Scientist: The target is a 4'-phosphopantetheinyl transferase superfamily protein from Oxalicibacterium solurbis: MNWLGPEELARHATFMRPRRQRQFLIGRILLRFAAGRLLGVDPASIMLTERKNDAPFLRNVPSSLGYSVSHSGPWVACAVSRKVALGLDVEMRDASRDVMALAEAVFDTDECALLNAKEGMLQITAFYERWSMREAAFKLAARGYQDGRHFSFFPHPKISMVLCSAQPLDETFFHDCTEEEGDGPFSVQ

The starting design is a 63-residue minibinder: MRALFEALGAIGVLLAELDGDDEPKIKLIVIDPEGRIIVLDTSDLSPEERREVEEFVEELRRR

Structure prediction before any mutation:
């Protein structure tokens, strides 16, 4: 059972560090599994071309298939949709980082003011959520879509994850066990 | 798995946590067309879905 194609194996061979090699392989396996199950095809049958500085290109799938892969530290994530273009970003938060210096380099004045009003881990978490929103939106814009809808997820205490979708979903969303208002496991807002 | 994505409808997200050489821990997150978010782990799956996940995890282990 070997799902990976020749371009993935060739690119895997270019990484120098075992952790990065494993992140790469897991990301491609997640993508093939998610797309294959969504489309009802064998993950190994998906024809994938690696692209420099962009998500891989899936050649033999419907053009409407949205997908995005992201990694941070030990975390790898993949999003798929039959209908909408997607940008996905996951960030393992680093509390030792000078997030206000980073924010001042990339965020506008209003965003920086909102962050500066927070302290400690609240400021760190808000920075990474905002950063992930920008990264997810950038990935969506790279596919030709602007003004996507953002969804923030906290699937683990150490990470922020944001999905940007090309078409608006309803404003309702919920997150497993970490949200208080109407958002317990499997609840609908 | 295909039926789950179709029944709930819009977006599936897989999240893997890598733990050295150990088997990755996987979460499935589904966002339906209304934007509802459902987080599943492997214990919530039918026997058929569990077999699909086991094949997937076996492929991950080979890497």
């Amino acid at each position: 059972m070997n799902w990976l194609g020749p371009e993935e194996l060739a690119r895997h061979a270019t990484f120098m560090r075992p952790r990065r090699q494993r992140q790469f392989l897991i990301g491609r396996i997640l993508l093939r599994f998610a797309a294959g199950r969504l489309l009802g095809v064998d993950p190994a049958s998906i024809m994938l071309t690696e692209r420099k500085n962009d998500a891989p290109f899936l050649r033999n799938v419907p053009s409407s298939l949205g997908y995005s892969v992201s990694h941070s530290g030990p975390w790898v994530a993949c999003a798929v949709s039959r209908k909408v273009a997607l940008g996905l970003d996951v960030e393992m938060r680093d509390a030792s980082r000078d997030v206000m210096a980073l924010a001042e380099a990339v965020f506008d004045t209003d965003e920086c003011a909102l962050l500066n009003a927070k302290e400690g881990m609240l400021q760190i978490t808000a920075f990474y959520e905002r950063w992930s929103m920008r990264e997810a939106a950038f990935k969506l814009a790279a596919r030709g879509y602007q003004d996507g809808r953002h969804f923030s997820f906290f699937p683990h205490p150490k990470i922020s994850m944001v999905l940007c979708s090309a078409q608006p979903l309803d404003e309702t969303f919920f997150h497993d066990c970490t949200e208080e208002e109407g958002d317990g496991p499997f609840s609908v807002q | 798995m295909r039926a789950l994505f179709e029944a709930l409808g819009a977006i599936g997200v897989l999240l893997a946590e890598l733990d050295g050489d150990d088997e990755p821990k996987i979460k499935l997150i589904v966002i339906d067309p209304e934007g509802r978010i459902i987080v599943l782990d492997t214990s919530d799956l039918s026997p058929e879905e569990r077999r699909e996940v086991e094949e997937f995890v076996e492929e991950l282990r080979r890497r």

How does it sit?

Colleague: Every pose and binding effect here is computed by a structure prediction model, not measured in a laboratory. The binder's first strand pairs with a target strand, with backbone hydrogen bonds from G12, L14 and A16 to target V80, C78 and V76. Its other strands cover target F153. Its second helix lies against the target's N-terminus and the helix bearing I26, F33 and R37.

Scientist: The first round makes L15->V and R62->W. Binder L15 touches target W75, P155 and I159, while R62 hydrogen-bonds to the backbone of target M1. I can only afford improvements. Does this qualify?

Colleague: It doesn't; predicted binding goes down. V15 keeps target W75 but trades P155 and I159 for M161, and W62 moves to target R22. Binder R63 also loses its contacts. Either substitution could be responsible.

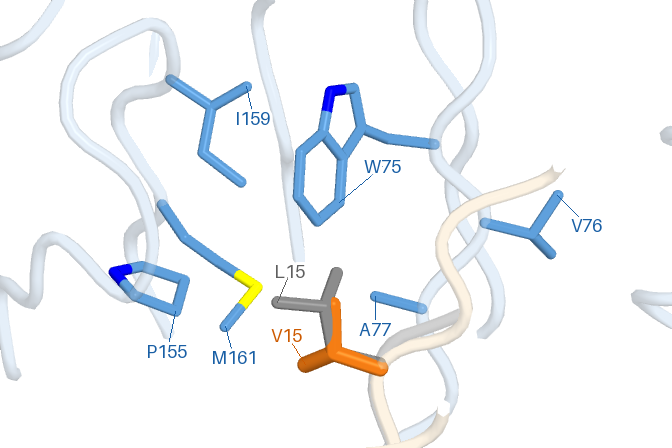
L15->V near target W75, P155, I159 and M161, with the old side chain gray, the new one orange and target residues blue. In every panel, a dashed line is a polar contact in that particular model; some don't hold up in repeat predictions, and the text doesn't count them.

Scientist: Binder E34 has no steady contact, and I37 rests on target F153. Which way does affinity move with E34->Y and I37->F?

Colleague: Nowhere much, by prediction, so the starting design stays. Y34 reaches target C177, and F37 adds target S187 to F153. Lost contacts at binder E55 and R63 may offset those additions.

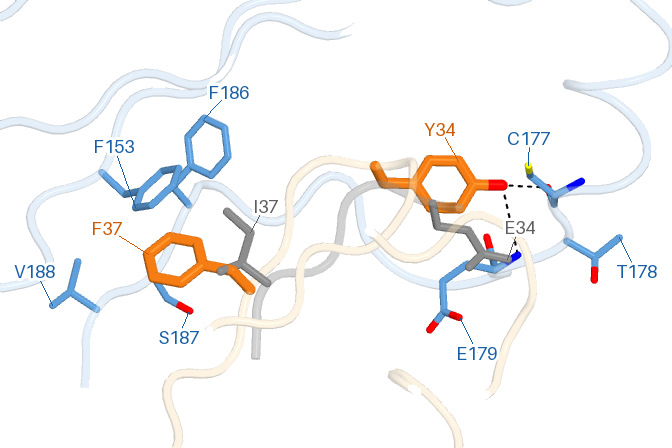
I37->F and E34->Y near target F153, C177 and S187.

Scientist: Binder I29, on the second strand, also touches target F153, while R36 has no steady partner. Can I29->V with R36->N out-bind the working design?

Colleague: No, it is predicted to fall short, and its placement is uncertain. The shorter valine may cover target F153 less well, but the two effects can't be separated.

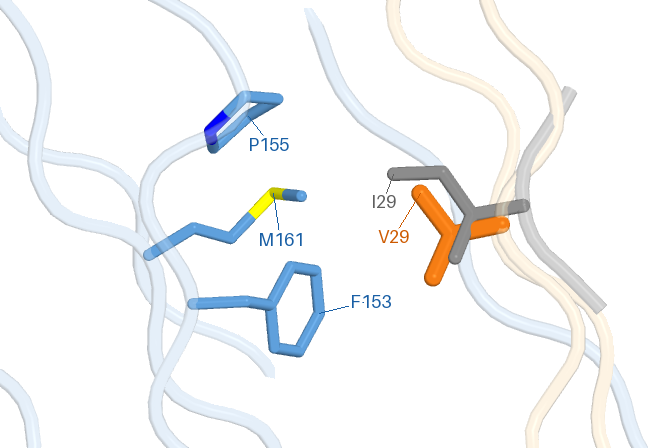
Binder I29->V near target F153, P155 and M161.

Scientist: The binder's M1 lies against target F33 and R37. Is binding preserved with M1->Q?

Colleague: Yes, essentially preserved in the model, though the substitution isn't kept. Q1 finds no lasting contact, and binder E55 loses its salt bridge to target R37. The methionine apparently contributes little.

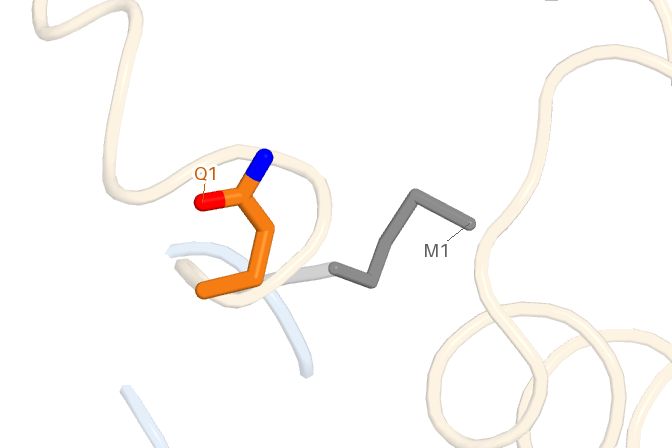
Binder M1->Q, with the old binder laid onto the new pose and no target residue close enough to draw.

Scientist: Binder F5, in the first helix, touches target L38, and V13, in the pairing strand, touches target A79 and M161. Say whether F5->V with V13->R raises binding.

Colleague: It doesn't; it lowers predicted binding, and no reliable pose emerges. A long, charged arginine probably suits that nonpolar spot poorly, though shrinking F5 could also cost packing.

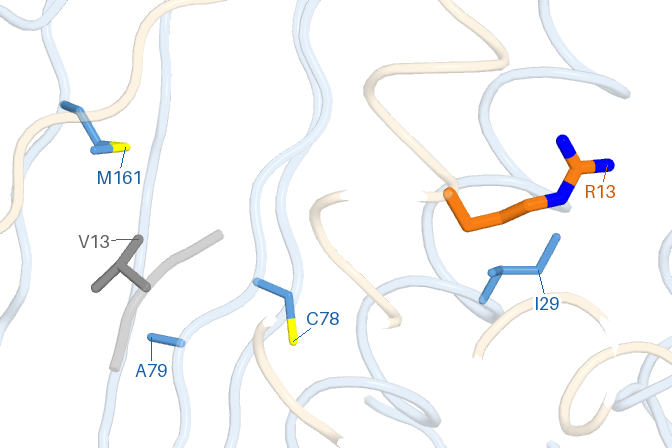
V13->R laid onto the earlier design's pose, near target A79 and M161.

Scientist: Binder A16 makes a backbone hydrogen bond with target V76. Does A16->L earn a place in my budget?

Colleague: It does; predicted binding goes up, and L16 enters the working design. The backbone bond persists, while binder L18 loses its contact with target R22. Leucine may fill nonpolar space beside the strand better, although the contacts alone don't explain the gain.

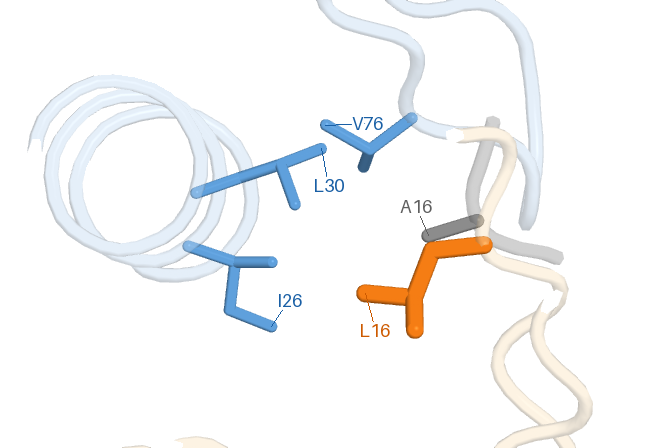
A16->L near target I26, L30 and V76.

Scientist: Binder I38, on the third strand, has no steady target contact. Where does I38->A take affinity?

Colleague: Predicted affinity stays about level. Alanine doesn't engage the target either, which probably explains the indifference. The working design keeps I38.

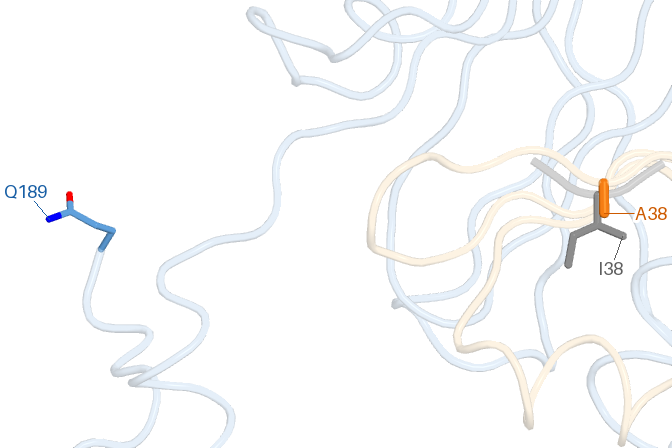
I38->A near target Q189.

Scientist: Back to binder L15, among target W75, P155 and I159. Can L15->I alone beat the working design?

Colleague: No, it falls far short in the prediction, with no dependable placement. Isoleucine, like the earlier valine, branches next to the backbone. That suggests this site needs leucine's shape as well as its hydrophobicity.

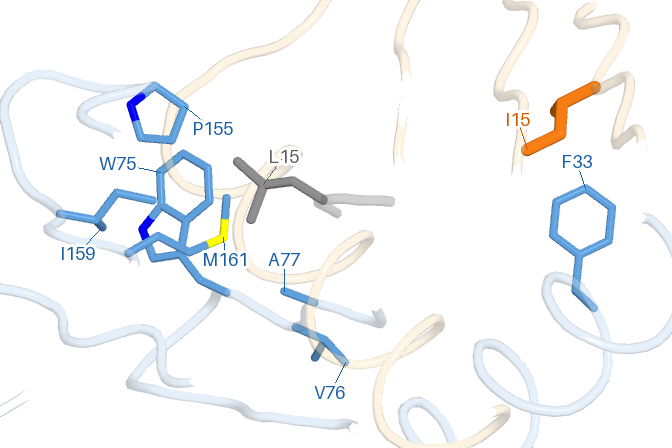
L15->I laid onto the earlier design's pose, near target W75, P155 and I159.

Scientist: Binder E52, in the second helix, now lies against target F33 and R37. Does binding survive E52->F?

Colleague: No, predicted binding is sharply reduced, and the model can't settle on a pose. Glutamate presumably complements the positive charge of target R37 in a way a bulky, neutral ring can't.

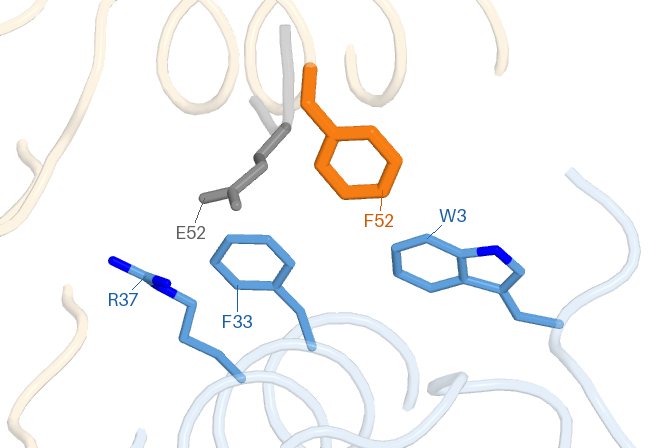
E52->F near target W3, F33 and R37.

Scientist: Binder E59 touches target W3 and I29 and hydrogen-bonds to the W3 backbone. Tell me whether E59->L raises binding.

Colleague: It doesn't; computed binding drops steeply, leaving the pose in doubt. Leucine's side chain can't accept that hydrogen bond, which may be what holds the target's N-terminus against the helix.

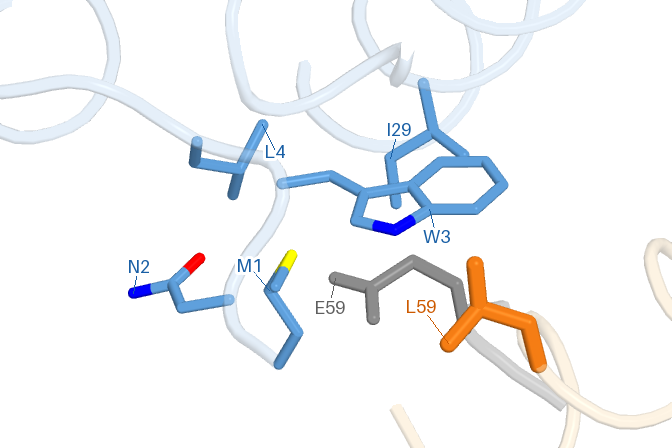
E59->L near target N2, W3 and I29.

Scientist: This round pairs E6->D with I31->A. Binder E6 forms a salt bridge with target R82, and I31 covers target F151 and F153. Is the pair worth paying for?

Colleague: It isn't; predicted binding goes far down, with no trustworthy pose. Alanine may leave the aromatic patch uncovered, and aspartate may be too short for the salt bridge. Neither is tested alone.

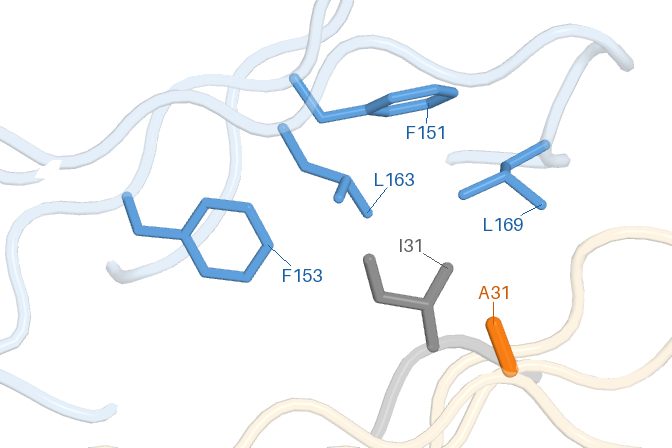
I31->A near target F151, F153 and L163.

Scientist: Binder V53, in the second helix, only grazes target F33. Which direction does affinity move with V53->T?

Colleague: Far downward, in the model. T53 still just brushes F33, but binder E52 loses that target residue and E55 loses its salt bridge to target R37. The direct contact explains little; perhaps the polar hydroxyl disturbs how the helix sits.

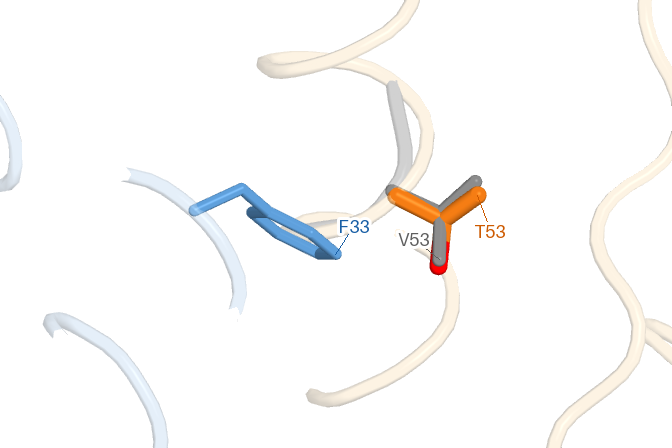
V53->T near target F33.

Scientist: The binder's terminal R63 hydrogen-bonds to target N2 and touches target L4 and I29. Can R63->I out-bind the working design?

Colleague: Yes, it is predicted to, and I63 is carried forward. It nestles against target R22, L25, I26 and I29, while binder E52 regains a salt bridge with target R37. That largely nonpolar helix face probably suits isoleucine better than arginine.

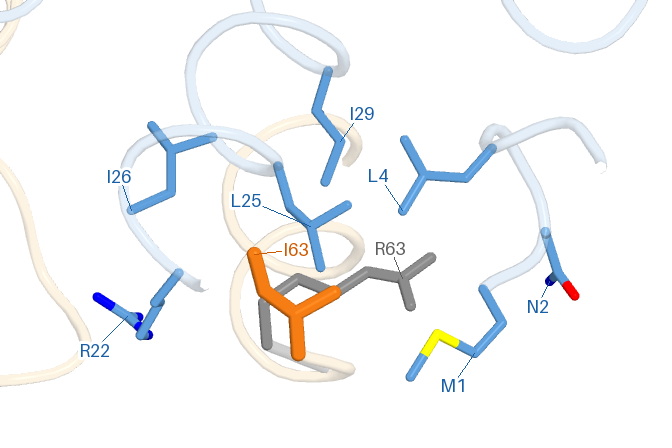
R63->I near target N2, R22, L25, I26 and I29.

Scientist: Binder R2, in the first helix, currently touches target L39. Is binding preserved with R2->E?

Colleague: No, expected binding is greatly reduced. E2 touches target L38 and forms a salt bridge with target R82, and binder D19 picks up target P74. Those contacts look favorable and don't account for the loss.

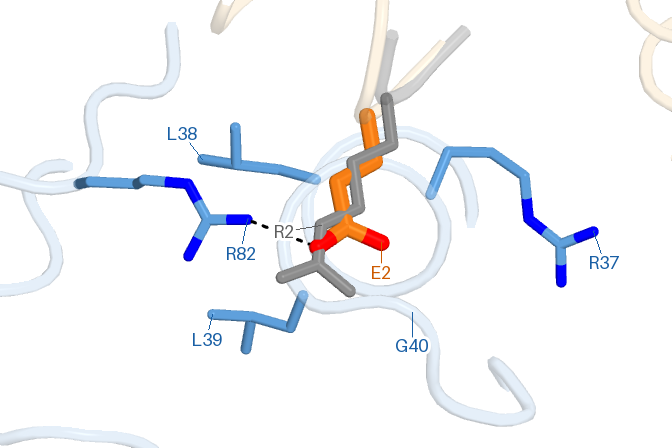
R2->E near target L38, L39 and R82.

Scientist: Binder I37 sits on target F153, and L60, in the second helix, on target I26 and I29. Say whether I37->H with L60->A raises binding.

Colleague: It doesn't; modelled binding is flat, so neither is kept. H37 still meets target F153, while A60 only skims target R22, I26 and I29. Binder L16 loses a contact with target L30, and E52 its salt bridge. Both substituted positions seem tolerant, unless their effects cancel.

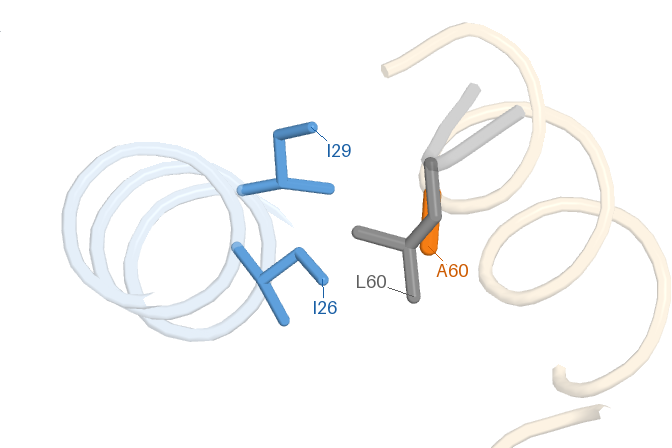
L60->A near target I26 and I29.

Scientist: Binder E55 forms a salt bridge with target R37, and R62 now only brushes target M1 and N2. Does E55->F with R62->H qualify for my budget?

Colleague: It doesn't; predicted binding falls a long way. F55 hardly reaches target W3, and H62 has no steady partner. Binder E52 loses target F33 and R37, and L16 loses target L30. Removing a charge beside R37 may shift the helix, though the histidine could share the blame.

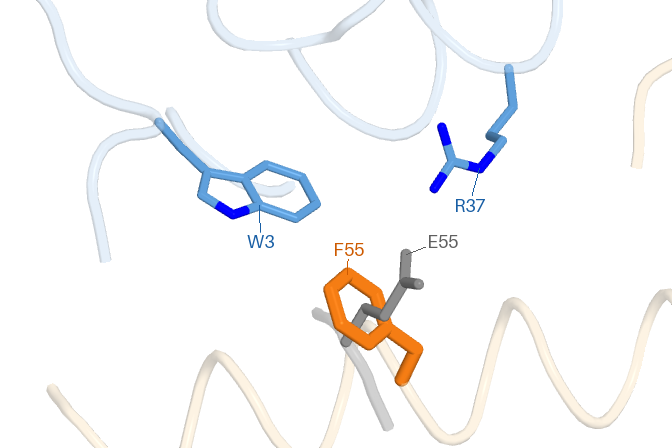
E55->F near target W3 and R37.

Scientist: Binder L14 touches target L30, F33 and A34 and pairs with the backbone of target C78. Binder L28, on the second strand, has no steady target contact. Which way does affinity go with L14->I and L28->F?

Colleague: Upward, by prediction, and both are kept. I14 holds the same contacts, and F28 stays off the target. Binder E6 gains packing against target R82 and L16 against target V76, while R2 loses target L39 and E52 its salt bridge. Subtle repacking may be the reason, but neither substitution can be credited alone.

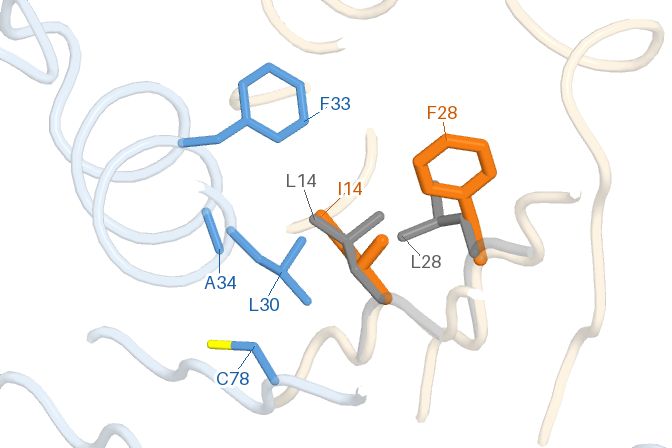
L14->I and L28->F, shown with target L30, F33, A34 and C78.

Scientist: Which design comes out best overall?

Colleague: The one carrying L14->I, A16->L, L28->F and R63->I. It is predicted to bind far better than the start, with a confidently modelled interface: MRALFEALGAIGVILLELDGDDEPKIKFIVIDPEGRIIVLDTSDLSPEERREVEEFVEELRRI

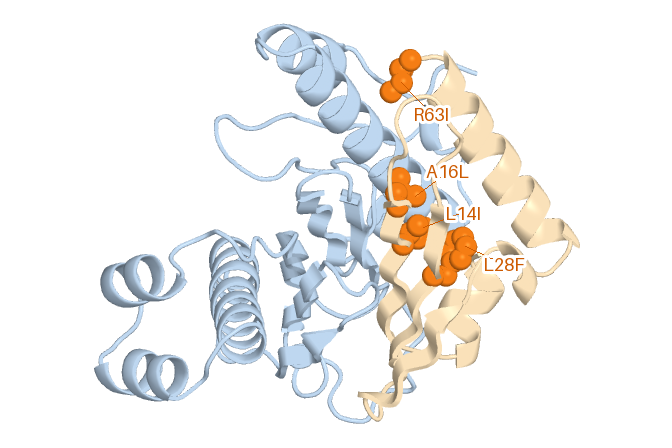
The final complex, with the target pale blue, the binder pale orange and side chains that differ from the start as orange spheres.

Scientist: So what does this target want from a binder?

Colleague: The predictions favor a strand paired with target V76, C78 and V80 and lined with nonpolar side chains: valine at binder position 13, leucine or isoleucine at 14, and leucine at 15 and 16. They also favor isoleucines at binder 29 and 31 over the target's F151 and F153 patch, although the evidence there, as at 13 and 14, comes from paired substitutions.

Along the second helix, the favored design keeps binder F56 against target W3, I29, L30 and F33, with valine at 53. It has glutamates at 52 and 55 beside target R37, another at 59 for the backbone of target W3, and a nonpolar residue at 63 against target L25, I26 and I29. Binder positions 1, 37 and 38 look more forgiving.

The predictions argue against branching next to the backbone at binder 15, a polar side chain at 53, and hydrophobic replacements for those glutamates. They also disfavor glutamate at binder 2, even though it forms a salt bridge.